# A nanobody against a DUF302 protein from Acidithiobacillus

The surface covered by this nanobody, on a DUF302 domain-containing protein from Acidithiobacillus, comprised an N-terminal loop, the strand following it and one face of the C-terminal helix. Every structure and binding effect described here was computed, not measured.

Target sequence: MNDKNVRGLQQWVSSIGPDVLVTRMEAQLEKSRFTLFGRIDHAHAARSAGLFLPFCTVLIFGRPSGGTELMRVFPTLAIDLPSKILVYQREADVSVVAFTDLSYTVERHGLQGDRLLAQVDAFDREVHTIISTVLTDSG

Starting nanobody: QVQLQESGGGLVQPGGSLRLSCAASGSISSIKMMGWYRQPPGKQREWVATILSWGFKTYADSVKGRFAISRDNAKNTVYLQMNDLKPEDTAVYYCNANTNLDLSWGQGTQVTVSS

In silico complex, binder last:
Amino acid sequence: MNDKNVRGLQQWVSSIGPDVLVTRMEAQLEKSRFTLFGRIDHAHAARSAGLFLPFCTVLIFGRPSGGTELMRVFPTLAIDLPSKILVYQREADVSVVAFTDLSYTVERHGLQGDRLLAQVDAFDREVHTIISTVLTDSG
Amino acid sequence: QVQLQESGGGLVQPGGSLRLSCAASGSISSIKMMGWYRQPPGKQREWVATILSWGFKTYADSVKGRFAISRDNAKNTVYLQMNDLKPEDTAVYYCNANTNLDLSWGQGTQVTVSS
């Protein structure tokens, strides 16, 4: 298996099944008052094309108020928003949750400013907390 | 890879206290979270407490107010202070660590709360 880090991408390894992780993640995002804009089921899309891909689902989520505030400052951020969480099966009995920190994304677009970066950092910590909650099976 | 070593388990009377330690070694710079789990006799392993790299802490409802998780960054060690212990807290206690690449578990330490 390729164990390489991906720049800006946070990853969490789990023995919990990826379908269970998605279900818990959706519930926890809703409890935290995030909007779930949709999901992309890449494994299903692959099967529809006659191909095989192990479990691989992207959850698309955010708070429109937060996203709109950022996009007013840097409209180019719209290509990278809303935020996304990936859940995929890396191996039998090995699932991964992945999230690109918003701080990485906004710096890529040249966003600066202590107050705005602090708000972005707080958002990233909130998402990390949600992910850690899903991984601890408290649900 | 991260290696984890638990210690501090033992036999204690109801109402007593124990402090568990989990020392981390190896590729420790990327640990994002550490946690404590327990497996009571004849039951599935259950989550007890988690500490994130910036110090945010969470607890299972069954241990809130009695247990406290903490971290000593200089020693790369996470602790579980267990107070007001009850027979229901009898279990093998495991720590784990999640990095960007791995989920690592310790071997466990036995805690027995005898009436």
């Amino acid at each position: 298996m390729n164990d390489k880090n991906v720049r800006g991408l946070q990853q969490w390894v789990s023995s919990i099944g990826p379908d269970v992780l998605v279900t818990r993640m959706e519930a926890q995002l809703e409890k935290s008052r995030f909007t779930l804009f949709g999901r992309i089921d890449h494994a299903h899309a692959a099967r529809s094309a006659g191909l095989f891909l192990p479990f691989c689902t992207v959850l698309i989520f955010g708070r429109p108020s937060g996203g709109t505030e950022l996009m007013r400052v840097f409209p180019t951020l719209a290509i990278d928003l809303p935020s996304k969480i990936l859940v995929y099966q890396r191996e039998a009995d090995v699932s991964v949750v992945a999230f690109t920190d918003l701080s990485y994304t906004v710096e890529r677009h040249g966003l600066q400013g202590d107050r705005l970066l602090a708000q972005v950092d707080a958002f990233d910590r909130e998402v990390h907390t949600i992910i850690s909650t899903v991984l601890t099976d408290s649900g | 890879q991260v290696q984890l070593q638990e210690s501090g388990g033992g036999l204690v009377q109801p109402g007593g206290s124990l402090r568990l330690s989990c020392a981390a070694s190896g590729s420790i710079s990327s640990i994002k979270m550490m946690g404590w789990y327990r497996q009571p006799p004849g039951k599935q392993r259950e989550w007890v407490a988690t500490i994130l790299s910036w110090g945010f802490k969470t607890y299972a409802d069954s241990v809130k107010g009695r247990f406290a998780i903490s971290r000593d960054n200089a020693k790369n060690t996470v602790y579980l202070q267990m107070n007001d212990l009850k027979p229901e807290d009898t279990a093998v206690y495991y720590c784990n660590a999640n990095t960007n690449l791995d989920l690592s578990w310790g071997q466990g330490t036995q805690v027995t709360v005898s009436s």

Numbering is sequential along each chain and follows no antibody scheme. Initially, the binder's CDR3 lay along the target's loop and strand, while CDR2 and framework Trp47 covered the helix. CDR1 reached both strand and helix, meeting target Trp12 and Ser132.

## Trial 1: K32N and W54S

With K32N and W54S, the nanobody was predicted to bind far more loosely than the starting design. Binder Lys32 had rested against target Gln10 and Trp12 and hydrogen-bonded to the Gln11 backbone, while binder Trp54 had covered target Arg125 and His128. The variant could not be placed reliably, perhaps because smaller polar side chains gave up packing on strand and helix together.

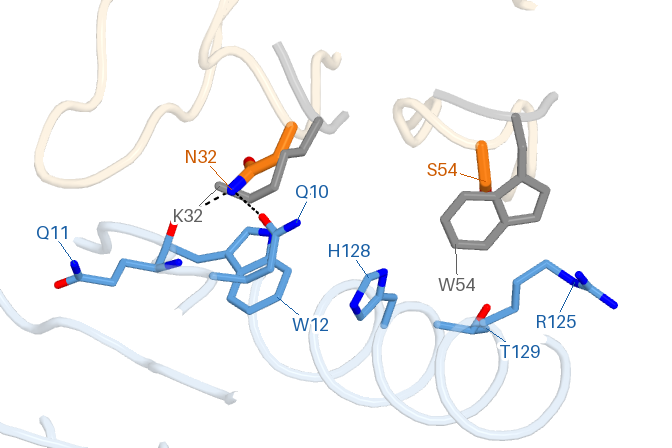
K32N and W54S near target Trp12, Arg125 and His128, with old side chains gray, new ones orange and target residues blue. Each close-up shows one of several predicted models, with close polar atoms joined by dashes; the text counts only contacts that most of the models share.

## Trial 2: L52K and F56Y

The CDR2 swaps L52K and F56Y greatly weakened predicted binding. Both original residues had leaned on target Thr129, with the leucine also reaching Ser132. No dependable complex emerged. Burying lysine's charge against the helix may have been costly, although the tyrosine was not tested separately.

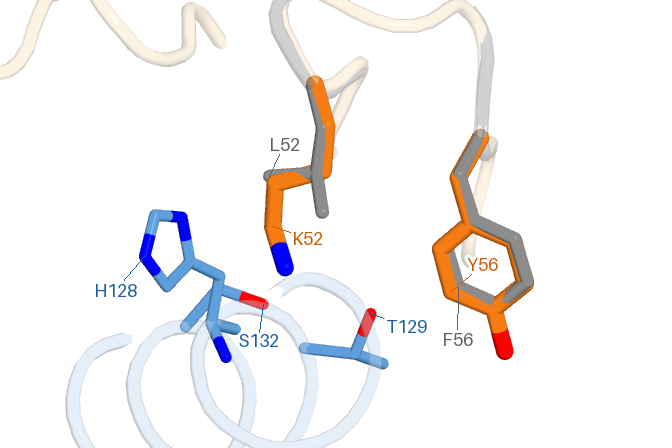
L52K and F56Y, overlaid on the earlier pose, near target Thr129 and Ser132.

## Trial 3: N100H and L103F

N100H and L103F probably impaired binding, and by a wide predicted margin. In CDR3, Asn100 had hydrogen-bonded to target Asn5 and the Gln11 backbone, and binder Leu103 had touched target Val13. The new contacts were uncertain, but bulkier rings may have fitted poorly along the strand.

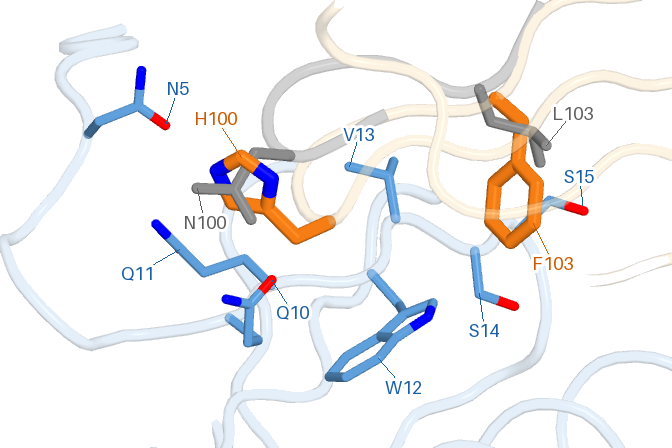
N100H and L103F, overlaid on the earlier pose, near target Asn5, Gln11 and Val13.

## Trial 4: F56R and D102Y

What F56R and D102Y did to predicted binding was strengthen it. Binder Arg56 lay against target Thr129 as phenylalanine had, suggesting that this polar spot needed no ring. Binder Tyr102 only grazed target Asp3 and Val13, where aspartate had grazed Val13. Removing a negative charge near Asp3 may have helped, but the contacts alone did not explain the gain. This became the best design so far.

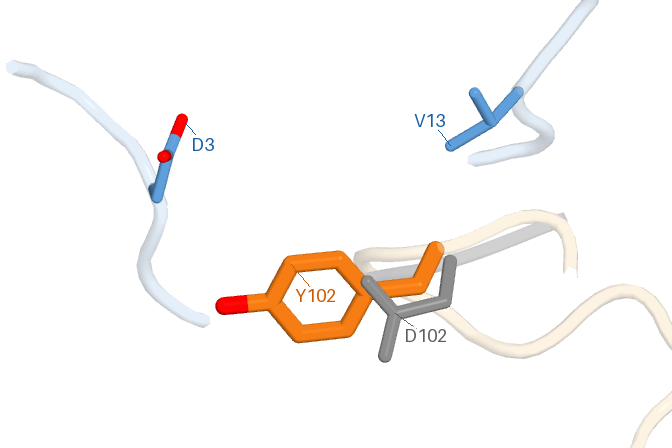
D102Y near target Asp3 and Val13.

## Trial 5: K32Y, N100G and L103V

Once K32Y, N100G and L103V were made, the modelled interaction was severely undermined relative to the best design so far. All three positions had touched the target strand between Gln10 and Val13, and the variant had no clear placement. Glycine cannot supply asparagine's side-chain hydrogen bonds and may have loosened CDR3, though its share of the loss was unknown.

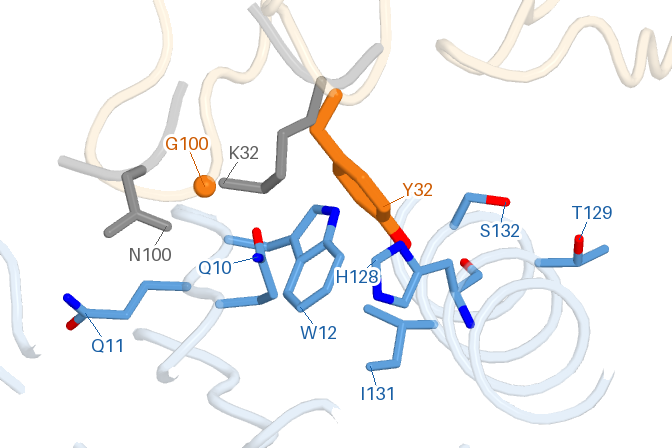
K32Y and N100G, overlaid on the earlier pose, near target Gln10, Gln11 and Trp12.

## Trial 6: L52F and Y102F

L52F and Y102F were likely a large setback for predicted binding. Binder Tyr102 had been marginal to the interface, whereas Leu52 had sat directly against target Thr129 and Ser132. Crowding at position 52 was therefore a plausible cause, with no trustworthy structure to confirm it.

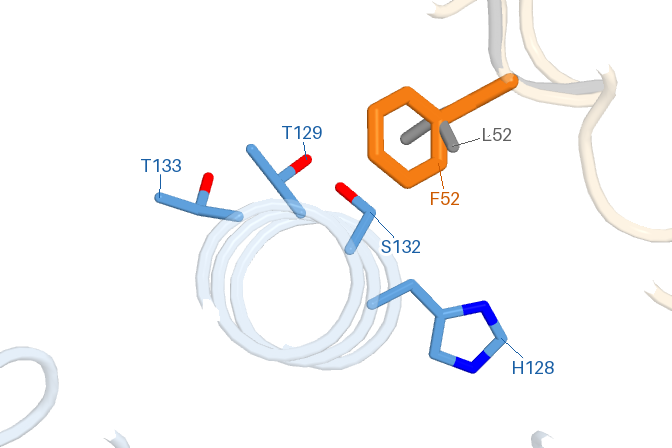
L52F, overlaid on the earlier pose, near target Thr129 and Ser132.

## Trial 7: M33F and W54F

With M33F and W54F, the nanobody was expected to bind much more loosely. Binder Met33 had contacted target Ser132 and Leu135, and binder Trp54 had covered target Arg125 and His128. Both swaps kept hydrophobic character, yet the binding arrangement became uncertain. The old contacts did not explain why.

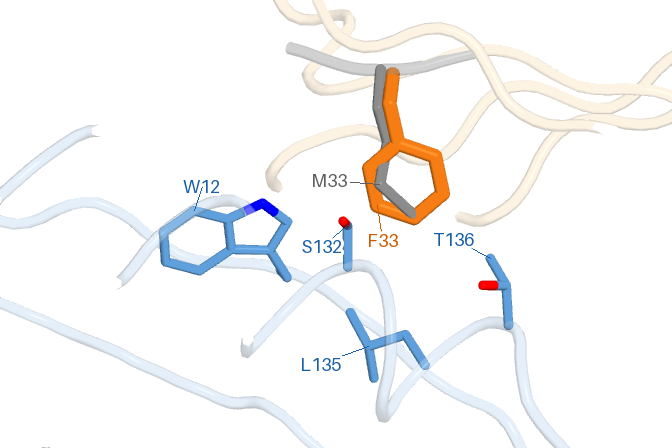
M33F near target Trp12, Ser132, Leu135 and Thr136.

## Trial 8: L52H and R56L

L52H and R56L sharply weakened computed binding. Both CDR2 positions had met target Thr129, and their new contacts could not be established. Lysine, phenylalanine and histidine at binder position 52 had now all accompanied losses, suggesting a preference for leucine's compact aliphatic shape, although none was tried alone.

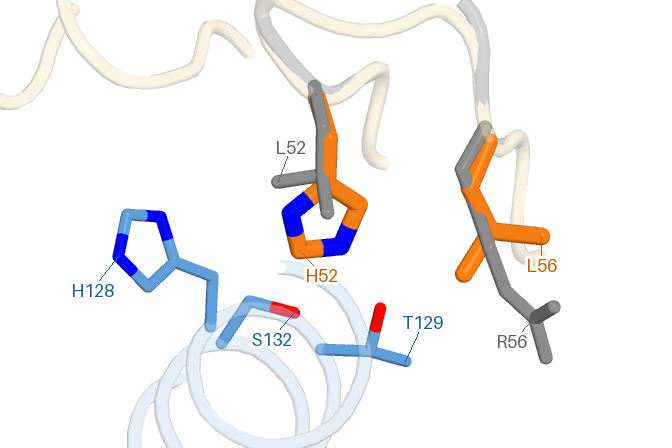
L52H and R56L, overlaid on the earlier pose, near target His128, Thr129 and Ser132.

## Trial 9: K32R, W54F and T99Q

K32R, W54F and T99Q probably impaired binding, with a large predicted loss. Binder Lys32 had lain along target Gln10 to Trp12, binder Thr99 had brushed the same strand, and binder Trp54 had covered the helix. Larger side chains beside the strand might have disturbed the fit, but the model was too uncertain to tell.

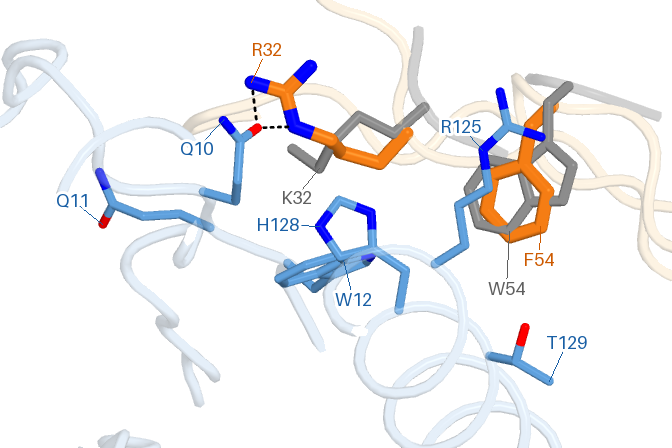
K32R and W54F near target Gln10, Trp12, Arg125 and His128.

## Trial 10: M33Y, T99Q and L101E

The predicted effect of M33Y, T99Q and L101E was to weaken binding greatly. Binder Leu101 had rested on target Asp3 and Lys4, its backbone hydrogen-bonded to target Arg90. Glutamate there may have been repelled by Asp3, or the larger residues at binder positions 33 and 99 may have crowded the helix and strand. No reliable structure distinguished these possibilities.

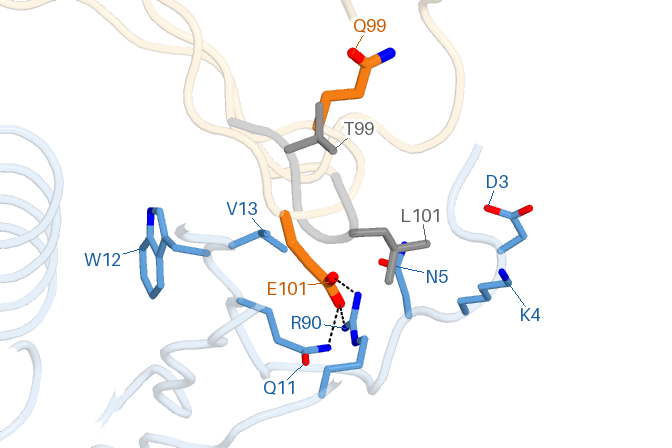
L101E and T99Q near target Asp3, Lys4, Gln11 and Arg90.

## Trial 11: W54F and Y102H

Once W54F and Y102H were made, the modelled interaction was strengthened. Binder Phe54 kept tryptophan's contacts with target Arg125 and His128, so a smaller ring apparently sufficed. Binder His102 only brushed target Val13, and binder Met33 lost contact with target Leu135, leaving the gain without an obvious structural cause.

Both swaps were carried forward. W54F had also appeared in trials 7 and 9, which showed why one should not discard a swap merely because its combination lost.

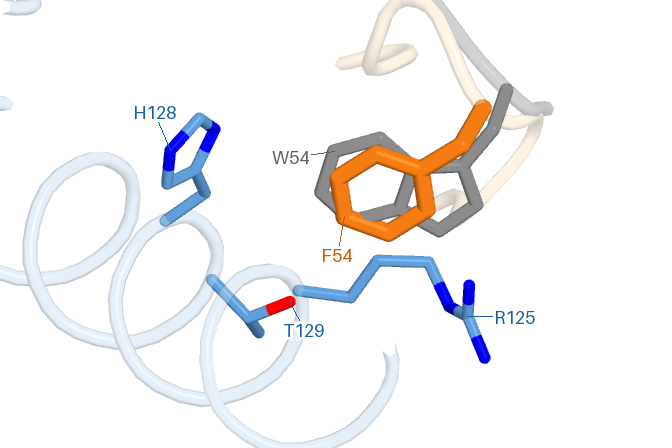
W54F near target Arg125, His128 and Thr129.

## Trial 12: K32Y, M33F and L103E

K32Y, M33F and L103E were likely an improvement in predicted binding. Binder Tyr32 kept the hydrogen bond to the target's Gln11 backbone and lay across Gln10, Gln11 and Trp12. Binder Phe33 retained methionine's contacts with target Trp12 and Ser132 and extended to Leu135 and Thr136, plausibly filling the space between strand and helix better. Binder Glu103 largely withdrew from target Val13.

Elsewhere, binder Leu52 reached target His128. Binder Leu101 gained packing and a backbone-to-backbone hydrogen bond with target Gln11, while binder Asn100 stopped packing there. All three swaps entered the best design so far. The Phe33 and Phe54 pair had fared badly in trial 7, so its value seemingly depended on the surrounding binder residues.

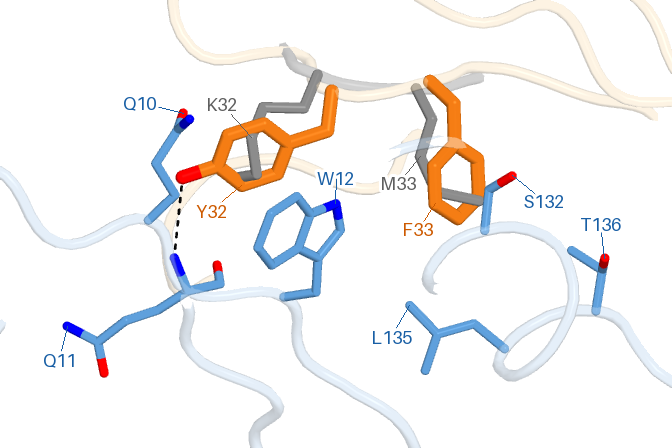
M33F and K32Y near target Gln11, Trp12, Ser132 and Leu135.

## Trial 13: F54V, R56L and N100R

With F54V, R56L and N100R, the nanobody was predicted to bind far more loosely, and its position became doubtful. The swaps removed the ring against target Arg125 and His128, changed the partner of Thr129, and replaced the asparagine bonded to Asn5 and Gln11. Any of these could have contributed.

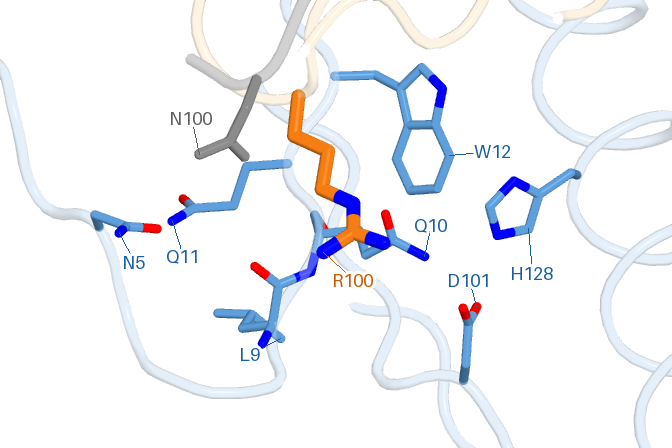
N100R, overlaid on the earlier pose, near target Asn5 and Gln11.

## Trial 14: F33V and L52M

F33V and L52M greatly weakened modelled binding. Binder Phe33 had bridged target Trp12 and the helix, while binder Leu52 had met target His128 and Ser132. No convincing complex was found. Valine was perhaps too short for that bridge, and flexible methionine may have matched the helix less well than leucine.

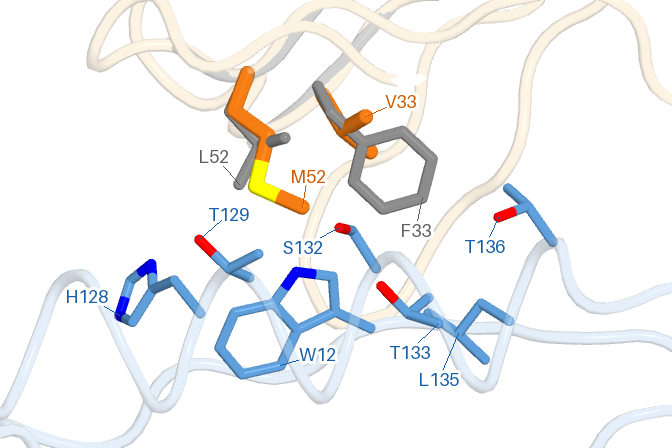
L52M and F33V, overlaid on the earlier pose, near target Trp12, His128 and Ser132.

## Trial 15: T50L and N98L

T50L and N98L probably impaired binding, and the computed loss was large. Binder Asn98 had touched target Trp12 and hydrogen-bonded to the Val13 backbone, a bond that leucine's side chain cannot make. Binder Thr50 had only skimmed target Thr136. The missing amide was a plausible cause, but the variant's contacts remained unresolved.

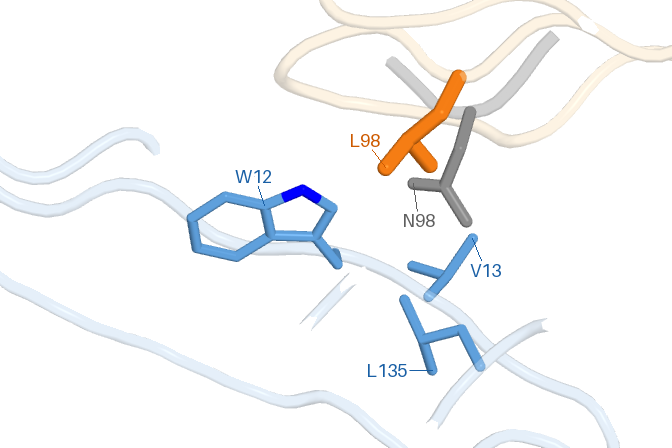
N98L, overlaid on the earlier pose, near target Trp12, Val13 and Leu135.

## Trial 16: F33I and H102D

What F33I and H102D did to predicted binding was weaken it severely. Binder Ile33 still met target Trp12 and Ser132 but no longer reached Leu135 or Thr136. In the best design so far, binder His102 had hydrogen-bonded to target Asp3. Aspartate lost that bond, possibly through charge repulsion, and merely grazed target Val13. Binder Tyr32 also gained contact with target His128 while losing its packing and hydrogen bond at Gln11.

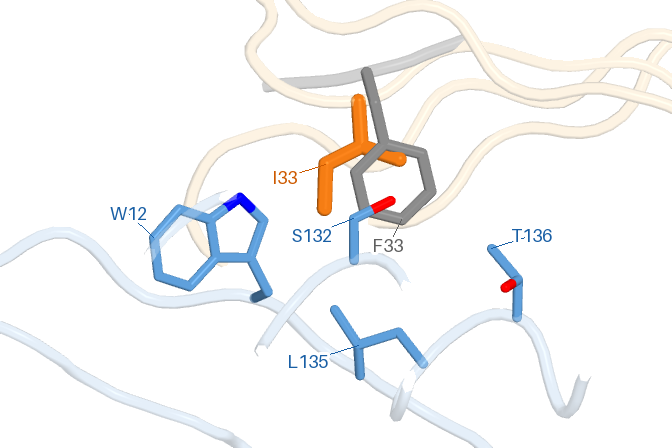
F33I near target Trp12, Ser132, Leu135 and Thr136.

## What this target wants from a binder

The best design overall came from trial 12. It carried K32Y, M33F, W54F, F56R, D102H and L103E, had a confidently modelled interface, and was predicted to bind far better than the start.

Final nanobody: QVQLQESGGGLVQPGGSLRLSCAASGSISSIYFMGWYRQPPGKQREWVATILSFGRKTYADSVKGRFAISRDNAKNTVYLQMNDLKPEDTAVYYCNANTNLHESWGQGTQVTVSS

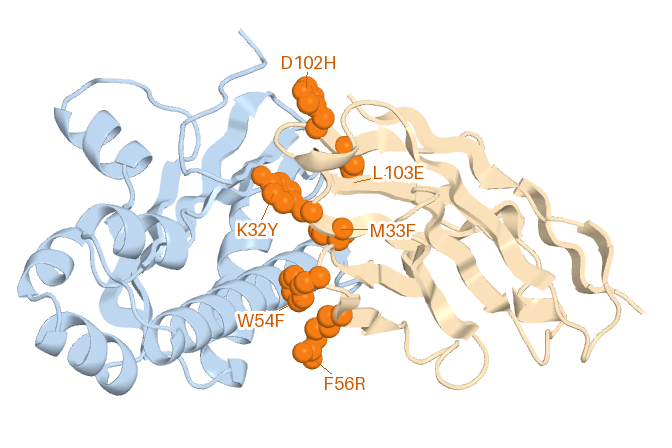
The final complex, with the target pale blue, the binder pale orange and side chains that differ from the start as orange spheres.

Along the target's strand and loop, the predictions favored hydrogen bonding: binder Tyr32, Asn98, Asn100 and the Leu101 backbone engaged the strand's backbone, and binder His102 engaged target Asp3. Toward the helix they favored hydrophobic packing, with binder Phe33 spanning target Trp12 and Leu135, leucine at position 52, and an aromatic ring at 54 against target Arg125 and His128. Binder Arg56 and the unvaried Trp47 completed the helix contacts.

The predictions disfavored combinations that put small side chains at binder positions 33 or 54, replaced Leu52, Asn98 or Asn100, or placed acids at 101 or 102 near target Asp3. Because every trial combined swaps, these preferences are inferences, and each is best retested in the design that will carry it.